Reading a minibinder's interface with an ERCC4 domain-containing protein

Our starting design is a 65-residue minibinder, and its target is an ERCC4 domain-containing protein from Heliobacteriaceae. Every structure and binding outcome here is a computer prediction, not a measurement.

The target: MYRGKNPNRVHVEQSTHDRCVQAVAENLAADGYHVLADHIHWEPGAPHEISHCVPDILAKKGDQTTVFEVETCSTISDIHTREQLAAFSLTYPTVLVIPQDCLSRFLEGGPVEHARNYLKGWGLHRVTLATFDPRSQKLQIHR

The starting design: QLSEQEIEERTAYFREALKNPDQKKKLQKAMKGLPDLSDDEMVKELIEGMREDPETYYYFKKLLQ

Folding the sequences together gives this model.
Amino acid sequence: MYRGKNPNRVHVEQSTHDRCVQAVAENLAADGYHVLADHIHWEPGAPHEISHCVPDILAKKGDQTTVFEVETCSTISDIHTREQLAAFSLTYPTVLVIPQDCLSRFLEGGPVEHARNYLKGWGLHRVTLATFDPRSQKLQIHR
Amino acid sequence: QLSEQEIEERTAYFREALKNPDQKKKLQKAMKGLPDLSDDEMVKELIEGMREDPETYYYFKKLLQ
């Protein structure tokens, strides 16, 4: 039985996740990418499997293919997230996208430092981190 | 929007967690950006966090598992 969703994510987190996927996909399409997206009934369709995992977004511009995976702050730590990011990053440049202000009351160093600690602990040094700001509708890359 | 019943249930969950020394240490560590909080103050911060961000409850529930 496959749902295509993180089994630990509750309905409100799934809505936040899917809304972010939609916004990122729309941003990339507006910027001239050919975009495939999962979860949101995206008209061009969903990405193919990469090493048995389906990314949230696969985007192409010219000869460059980039994978975008959206997580909320509560799902970054999941084994599923580690497995997906490891799998995608072996094949394509991979961007982890998190909402800009998730759990900001509690996360020391904010959501960016929180995600960096997991990526570092997992040895996923080639995964690029980005935050999404729903007000500006823009991604910010955090190198 | 949290109902009064949800708030009551989640308050009880965190108060029970604070009785367990290992779980209390995990909560204290996760809240080190907030200065020296009593048990009641920690529960208050968790409830306020849940009103701001629905992920709060699920994040801390995972942390305590």

The binder gathers Met31, Leu34, Leu46, Thr56 and Phe60 around the target's Phe106, while its Glu45 and Glu52 pair with the target's Arg105. Its fourth helix lies against the target near Glu13 and Ser74. This design is our first running best.

The binder's loop residue Asp53 hydrogen-bonds to the backbone of target Leu103. What is the net effect of swapping Asp53 to Asn? A predicted loss in binding. Asn53 only grazes target Cys73, Asp101 and Cys102, and its neighbours lose contacts too, so the aspartate may help position the fourth helix.

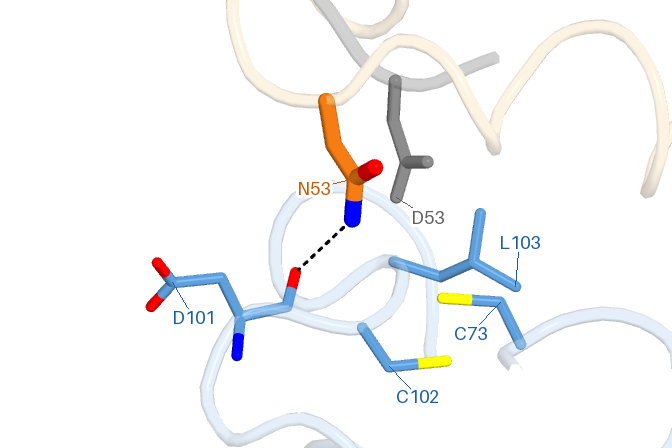
Asp53 to Asn, with the old side chain gray, the new one orange, and target Cys73, Asp101, Cys102 and Leu103 blue. These views use one predicted model apiece and draw its polar contacts as dashes; the text goes by what most predictions agree on, which may be fewer bonds.

In that helix, Glu55 lies against target Glu13, a like charge, and Ser74, and hydrogen-bonds to Thr72 and the Cys73 backbone. Should we expect Glu55 to Asn to leave binding intact? No, predicted binding falls sharply. No reliable pose emerges, so contacts cannot tell us why.

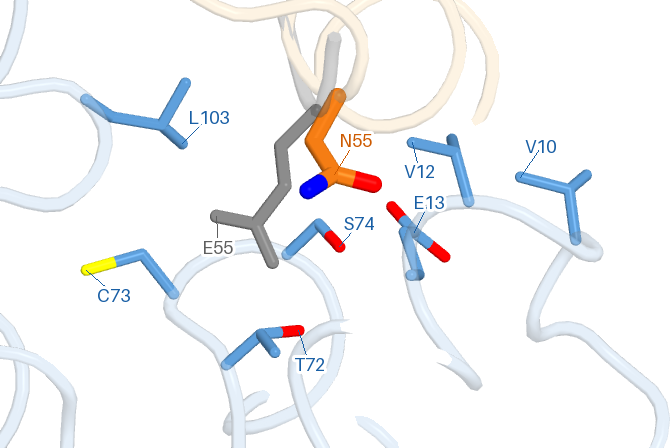
Glu55 to Asn, laid onto the earlier pose beside target Glu13, Thr72 and Cys73.

Next door, the binder's Thr56 rests on target Phe106. Which way does binding move with Thr56 to Met? Steeply downward, in the prediction. The binder finds no convincing placement, perhaps because methionine is too long for this space.

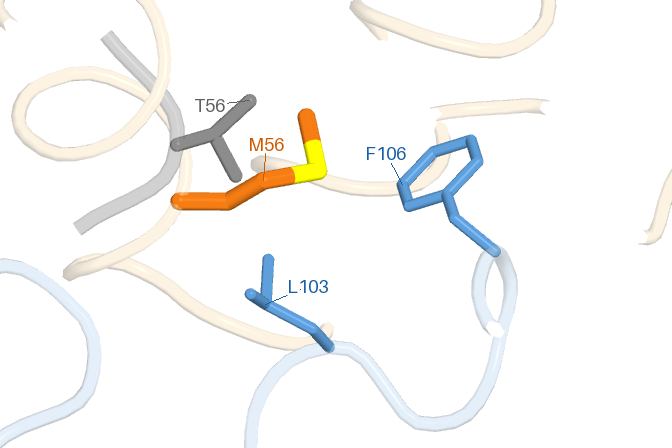
Thr56 to Met, with target Leu103 and Phe106.

Gly49, in the binder's third helix, just brushes target Arg105 and Phe106. How does Gly49 to Ala affect recognition? Predicted recognition suffers badly, and the pose becomes uncertain. There may be no room for even a methyl group.

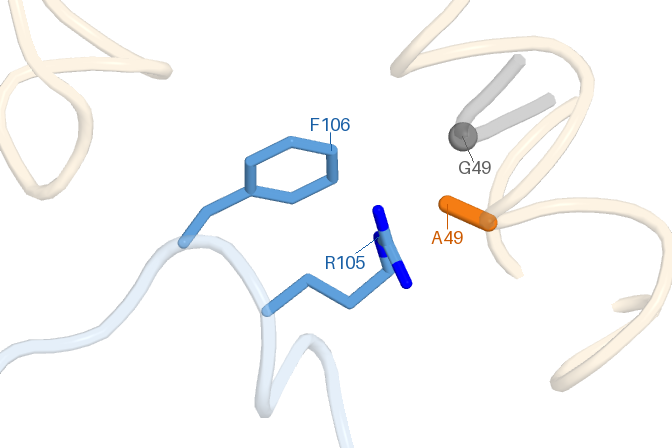
Gly49 to Ala, with target Arg105 and Phe106.

Return to Glu55 and its hydrogen bonds with target Thr72 and Cys73. What does Glu55 to Ile do overall? Computed binding stays about level. Ile55 loses those bonds but still touches target Glu13 and Ser74; relief from charge repulsion may offset the loss.

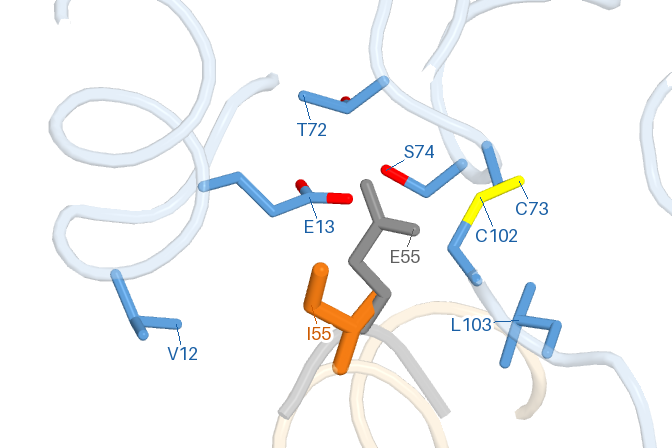
Glu55 to Ile, with target Glu13, Thr72, Cys73 and Ser74.

The third helix's Glu45 forms a salt bridge with target Arg105. Will Glu45 to Gln change binding? It is predicted to remain intact. Gln45 hydrogen-bonds to the same arginine, suggesting that a neutral polar partner suffices here.

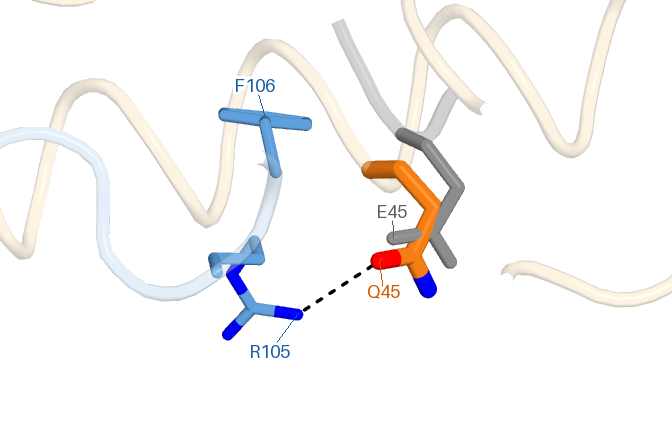
Glu45 to Gln, with target Arg105 and Phe106.

Pro54 begins the binder's fourth helix and touches target Val12. Does Pro54 to Leu send binding up or down? Neither, by the prediction. Leu54 makes no lasting target contact, so the touch on Val12 seems dispensable.

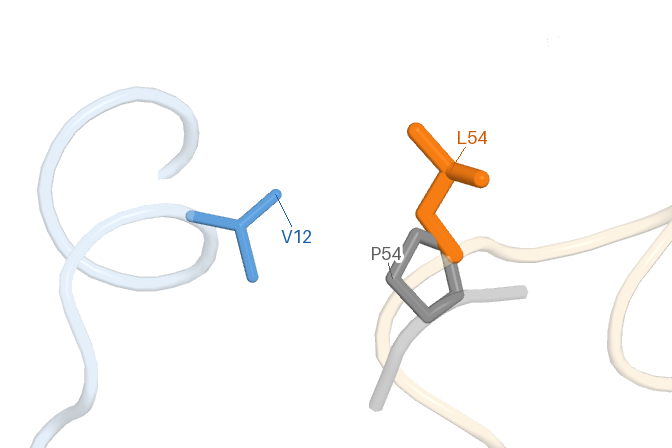
Pro54 to Leu, with target Val12.

In a binder loop, Lys32 lies against target Glu108 in a salt bridge. What happens to recognition with Lys32 to His? Modelled recognition is far poorer, with no dependable pose. A shorter, mostly neutral histidine probably cannot replace that pairing.

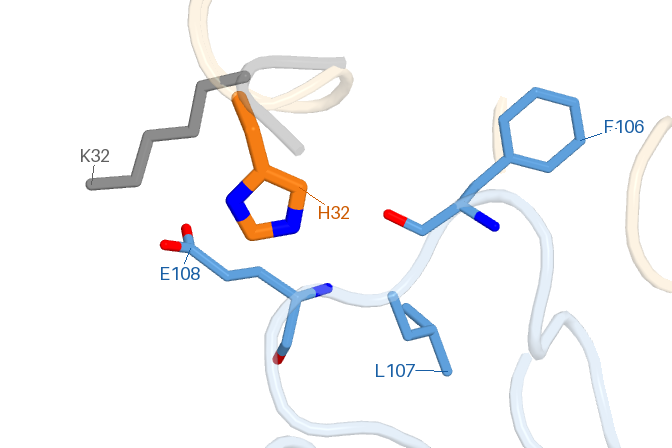
Lys32 to His, laid onto the earlier pose beside target Phe106, Leu107 and Glu108.

Consider Glu55 again, bonded to target Thr72 and Cys73. What is the net result of Glu55 to Leu? A loss in predicted binding. Leu55 meets target Val12, Glu13, Thr16 and Thr72, while binder Pro54 and Tyr58 each lose a contact. Since isoleucine is tolerated, shape is a likelier cause than hydrophobicity.

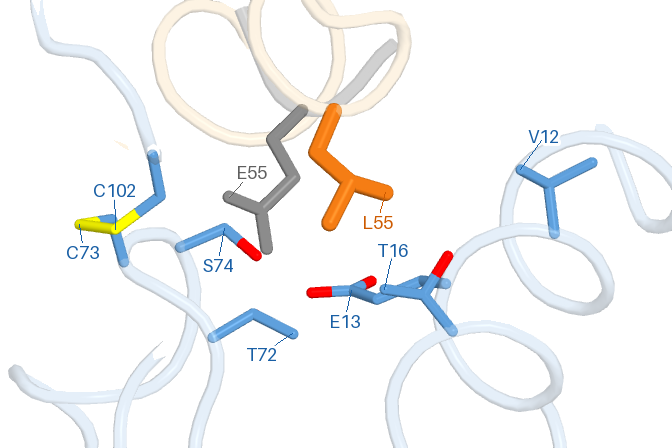
Glu55 to Leu, with target Val12, Glu13, Thr16 and Thr72.

The binder's loop residue Met31 leans on target Phe106. Should Met31 to Trp alter binding? The prediction leaves it essentially unchanged. Trp31 still meets Phe106, and binder Lys32 gains hydrogen bonds to the backbones of target Ser104 and Phe106. The loop apparently accommodates bulk without profiting, and the starting design remains the running best.

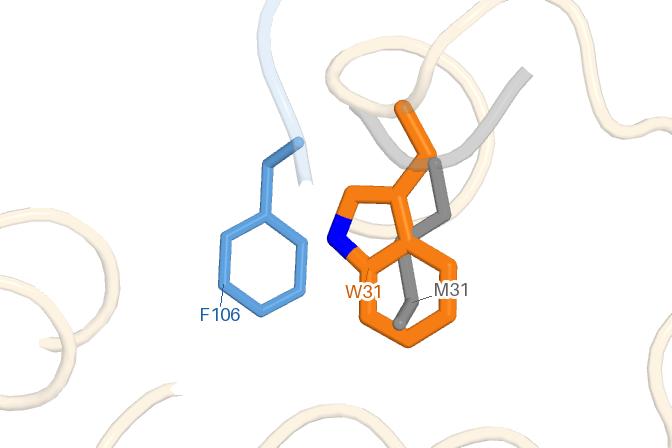
Met31 to Trp, with target Phe106.

Gly33, in the same loop, has no stable contact with the target. In which direction does Gly33 to Arg take binding? Upward: predicted binding improves, and this variant becomes the running best. Arg33 hydrogen-bonds to the backbones of target Ser104 and Phe106 and lies against Phe106 and Leu107, while binder Lys32 gains a backbone bond to Phe106. The better anchored loop plausibly outweighs contacts lost at binder positions 53 to 55.

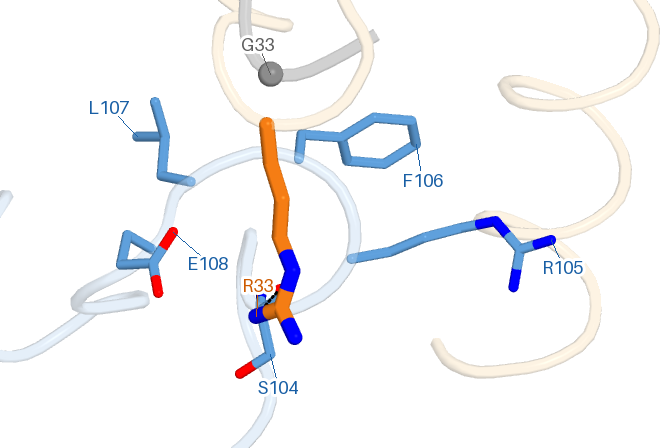
Gly33 to Arg, with target Ser104, Phe106 and Leu107.

With Arg33 carried forward, Thr56 still rests on target Phe106. How does recognition fare with Thr56 to Ser? It is predicted to suffer greatly. Ser56 leaves Phe106 and merely skims target Cys73. With methionine also unfavorable, threonine's compact, branched shape seems to be what fits.

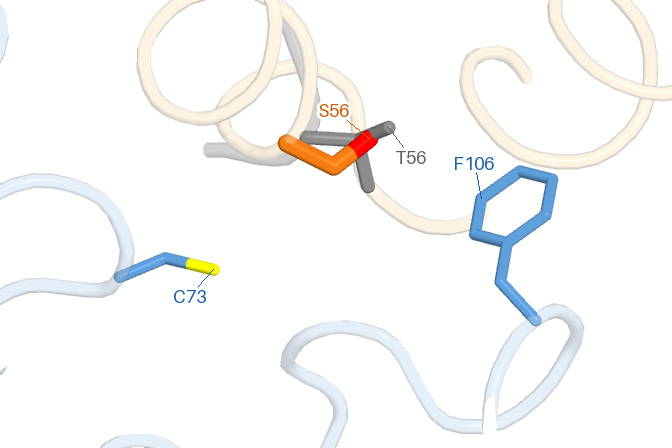
Thr56 to Ser, with target Cys73 and Phe106.

The binder's Lys32 now holds target Phe106 backbone to backbone. Is Lys32 to Ile a net gain or loss? A computed loss. Ile32 makes only glancing contact with target Phe106 and Glu108, and binder Arg33 also loses its backbone bond to Phe106. Branching near the backbone may distort the loop.

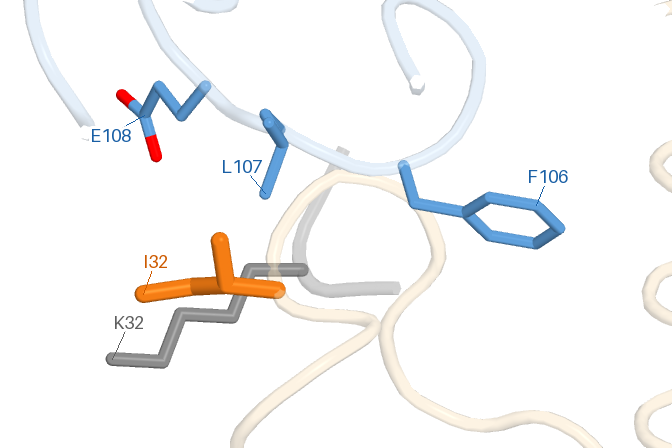
Lys32 to Ile, with target Phe106, Leu107 and Glu108.

The binder's Gly49 lightly touches target Arg105 and Phe106. Would Gly49 to Glu change binding? Yes, much for the worse in the prediction, with no trustworthy pose. As with alanine, crowding is the likely problem, whatever attraction the arginine offers.

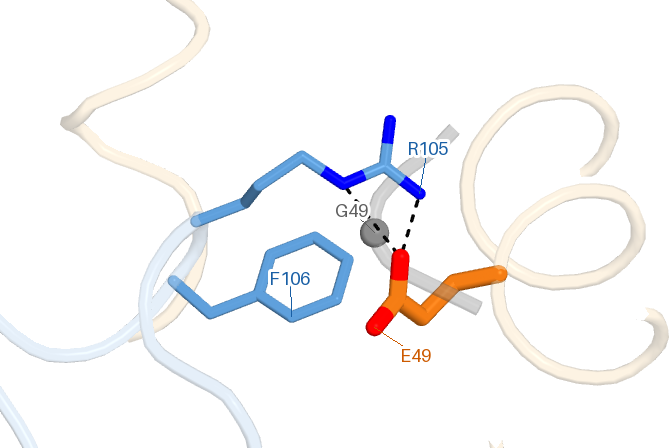
Gly49 to Glu, with target Arg105 and Phe106.

The binder's Arg33 engages target Ser104, Phe106 and Leu107. Where does binding go with Arg33 to Asn? Predicted binding goes down. Asn33 keeps those contacts and adds a hydrogen bond to the backbone of target Arg105, so the contacts do not explain the decline. Losing positive charge near target Glu108 might.

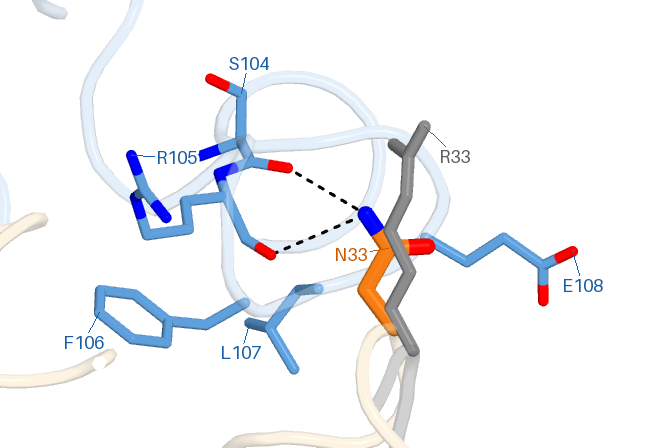
Arg33 to Asn, with target Ser104 through Glu108.

In the fourth helix, Lys62 hydrogen-bonds to the backbone of target Ser74 and forms a salt bridge with Asp78. What does Lys62 to Tyr mean for recognition? A large predicted decline. Tyr62 lies against target Asn8 instead, probably a poor exchange for a charged anchor.

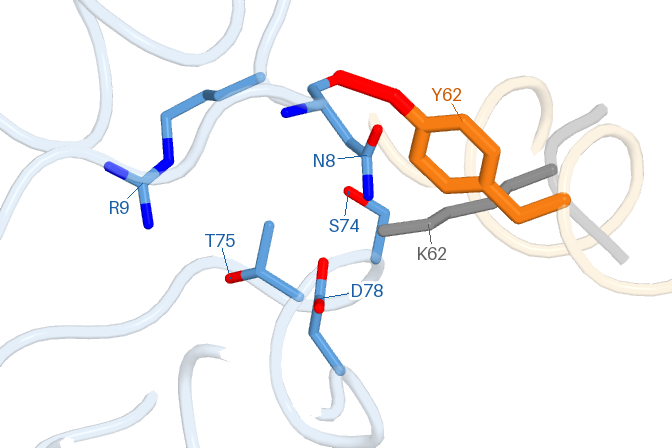
Lys62 to Tyr, with target Asn8, Ser74 and Asp78.

The binder's Glu55, still near target Glu13, now touches Thr72 and bonds to the Cys73 backbone. What is the overall effect of Glu55 to Arg? A heavy loss in modelled binding, with no settled pose. Arginine's bulk may outweigh any attraction to Glu13.

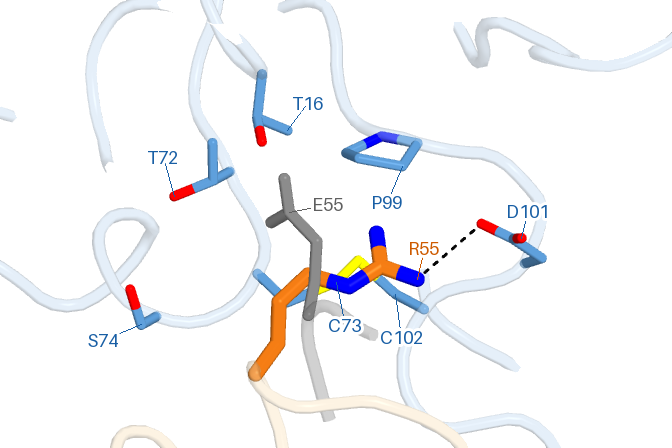
Glu55 to Arg, with target Thr16, Thr72 and Cys73.

Take the same Glu55, against target Thr72 and Cys73. Should we expect Glu55 to Asp to change binding? Yes, predicted binding improves greatly, and this variant becomes the running best. Asp55 hydrogen-bonds to target Thr16 and lies against Glu13 despite their like charges. Binder Arg33, Glu48 and Asp53 gain contacts with target Glu108, Arg105 and Asp101, respectively. The shorter acid may let the whole interface seat better. Length alone seems insufficient, given asparagine's result, though that variant lacks Arg33.

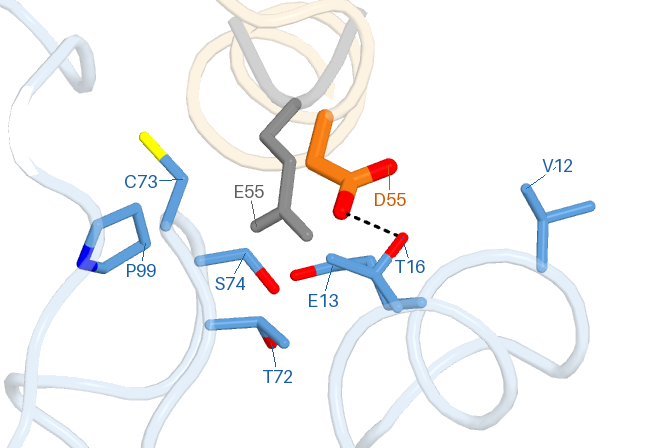
Glu55 to Asp, with target Glu13, Thr16, Thr72 and Cys73.

The third helix's Glu52 forms a salt bridge with target Arg105, and its backbone hydrogen-bonds to target Arg135. How does Glu52 to Leu affect recognition? Computed recognition drops severely, leaving no credible pose. Leucine cannot pair with arginine's charge, which likely matters here.

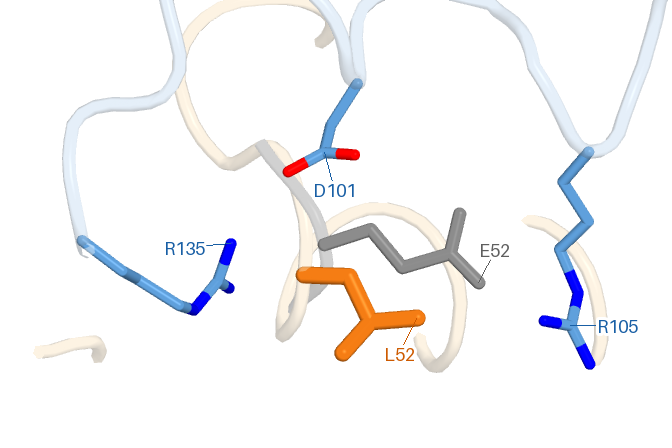
Glu52 to Leu, laid onto the earlier pose beside target Asp101, Arg105 and Arg135.

The best design overall carries two swaps, Gly33 to Arg and Glu55 to Asp, and is predicted to bind far better than the start, with a confidently modelled interface.

Its sequence: QLSEQEIEERTAYFREALKNPDQKKKLQKAMKRLPDLSDDEMVKELIEGMREDPDTYYYFKKLLQ

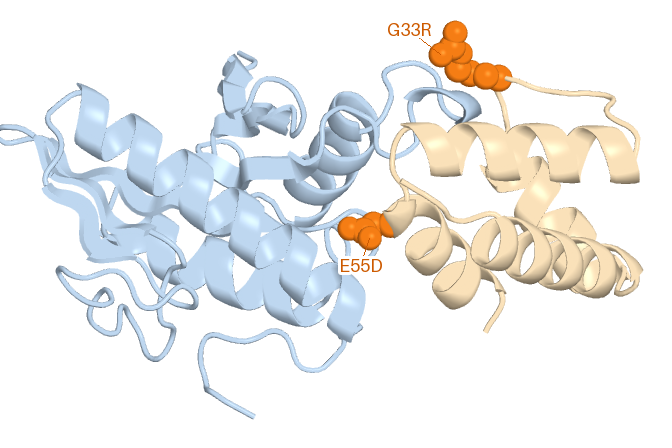
The final complex, with the target pale blue, the binder pale orange, and binder Arg33 and Asp55 as orange spheres.

So what does this target want? The predictions favor a close hydrophobic cradle for its Phe106, built from binder positions 31, 34, 46, 56 and 60, with threonine at 56 and glycine nearby at 49. They favor a binder loop, with Lys32 and Arg33, that hydrogen-bonds to the target's backbone there. Around this core, they favor an acid at binder position 52 for target Arg105, a short acid at 55 for target Thr16, and lysine at 62 for target Ser74 and Asp78. The binder's Tyr58 and Tyr59 add packing, though no swap tests them.

Tryptophan at binder position 31, glutamine at 45 and leucine at 54 are tolerated without predicted gain. The predictions argue against adding a side chain at 49, resizing 56, removing the charges at 32, 33, 52, 53 or 62, and placing asparagine, leucine or arginine at 55.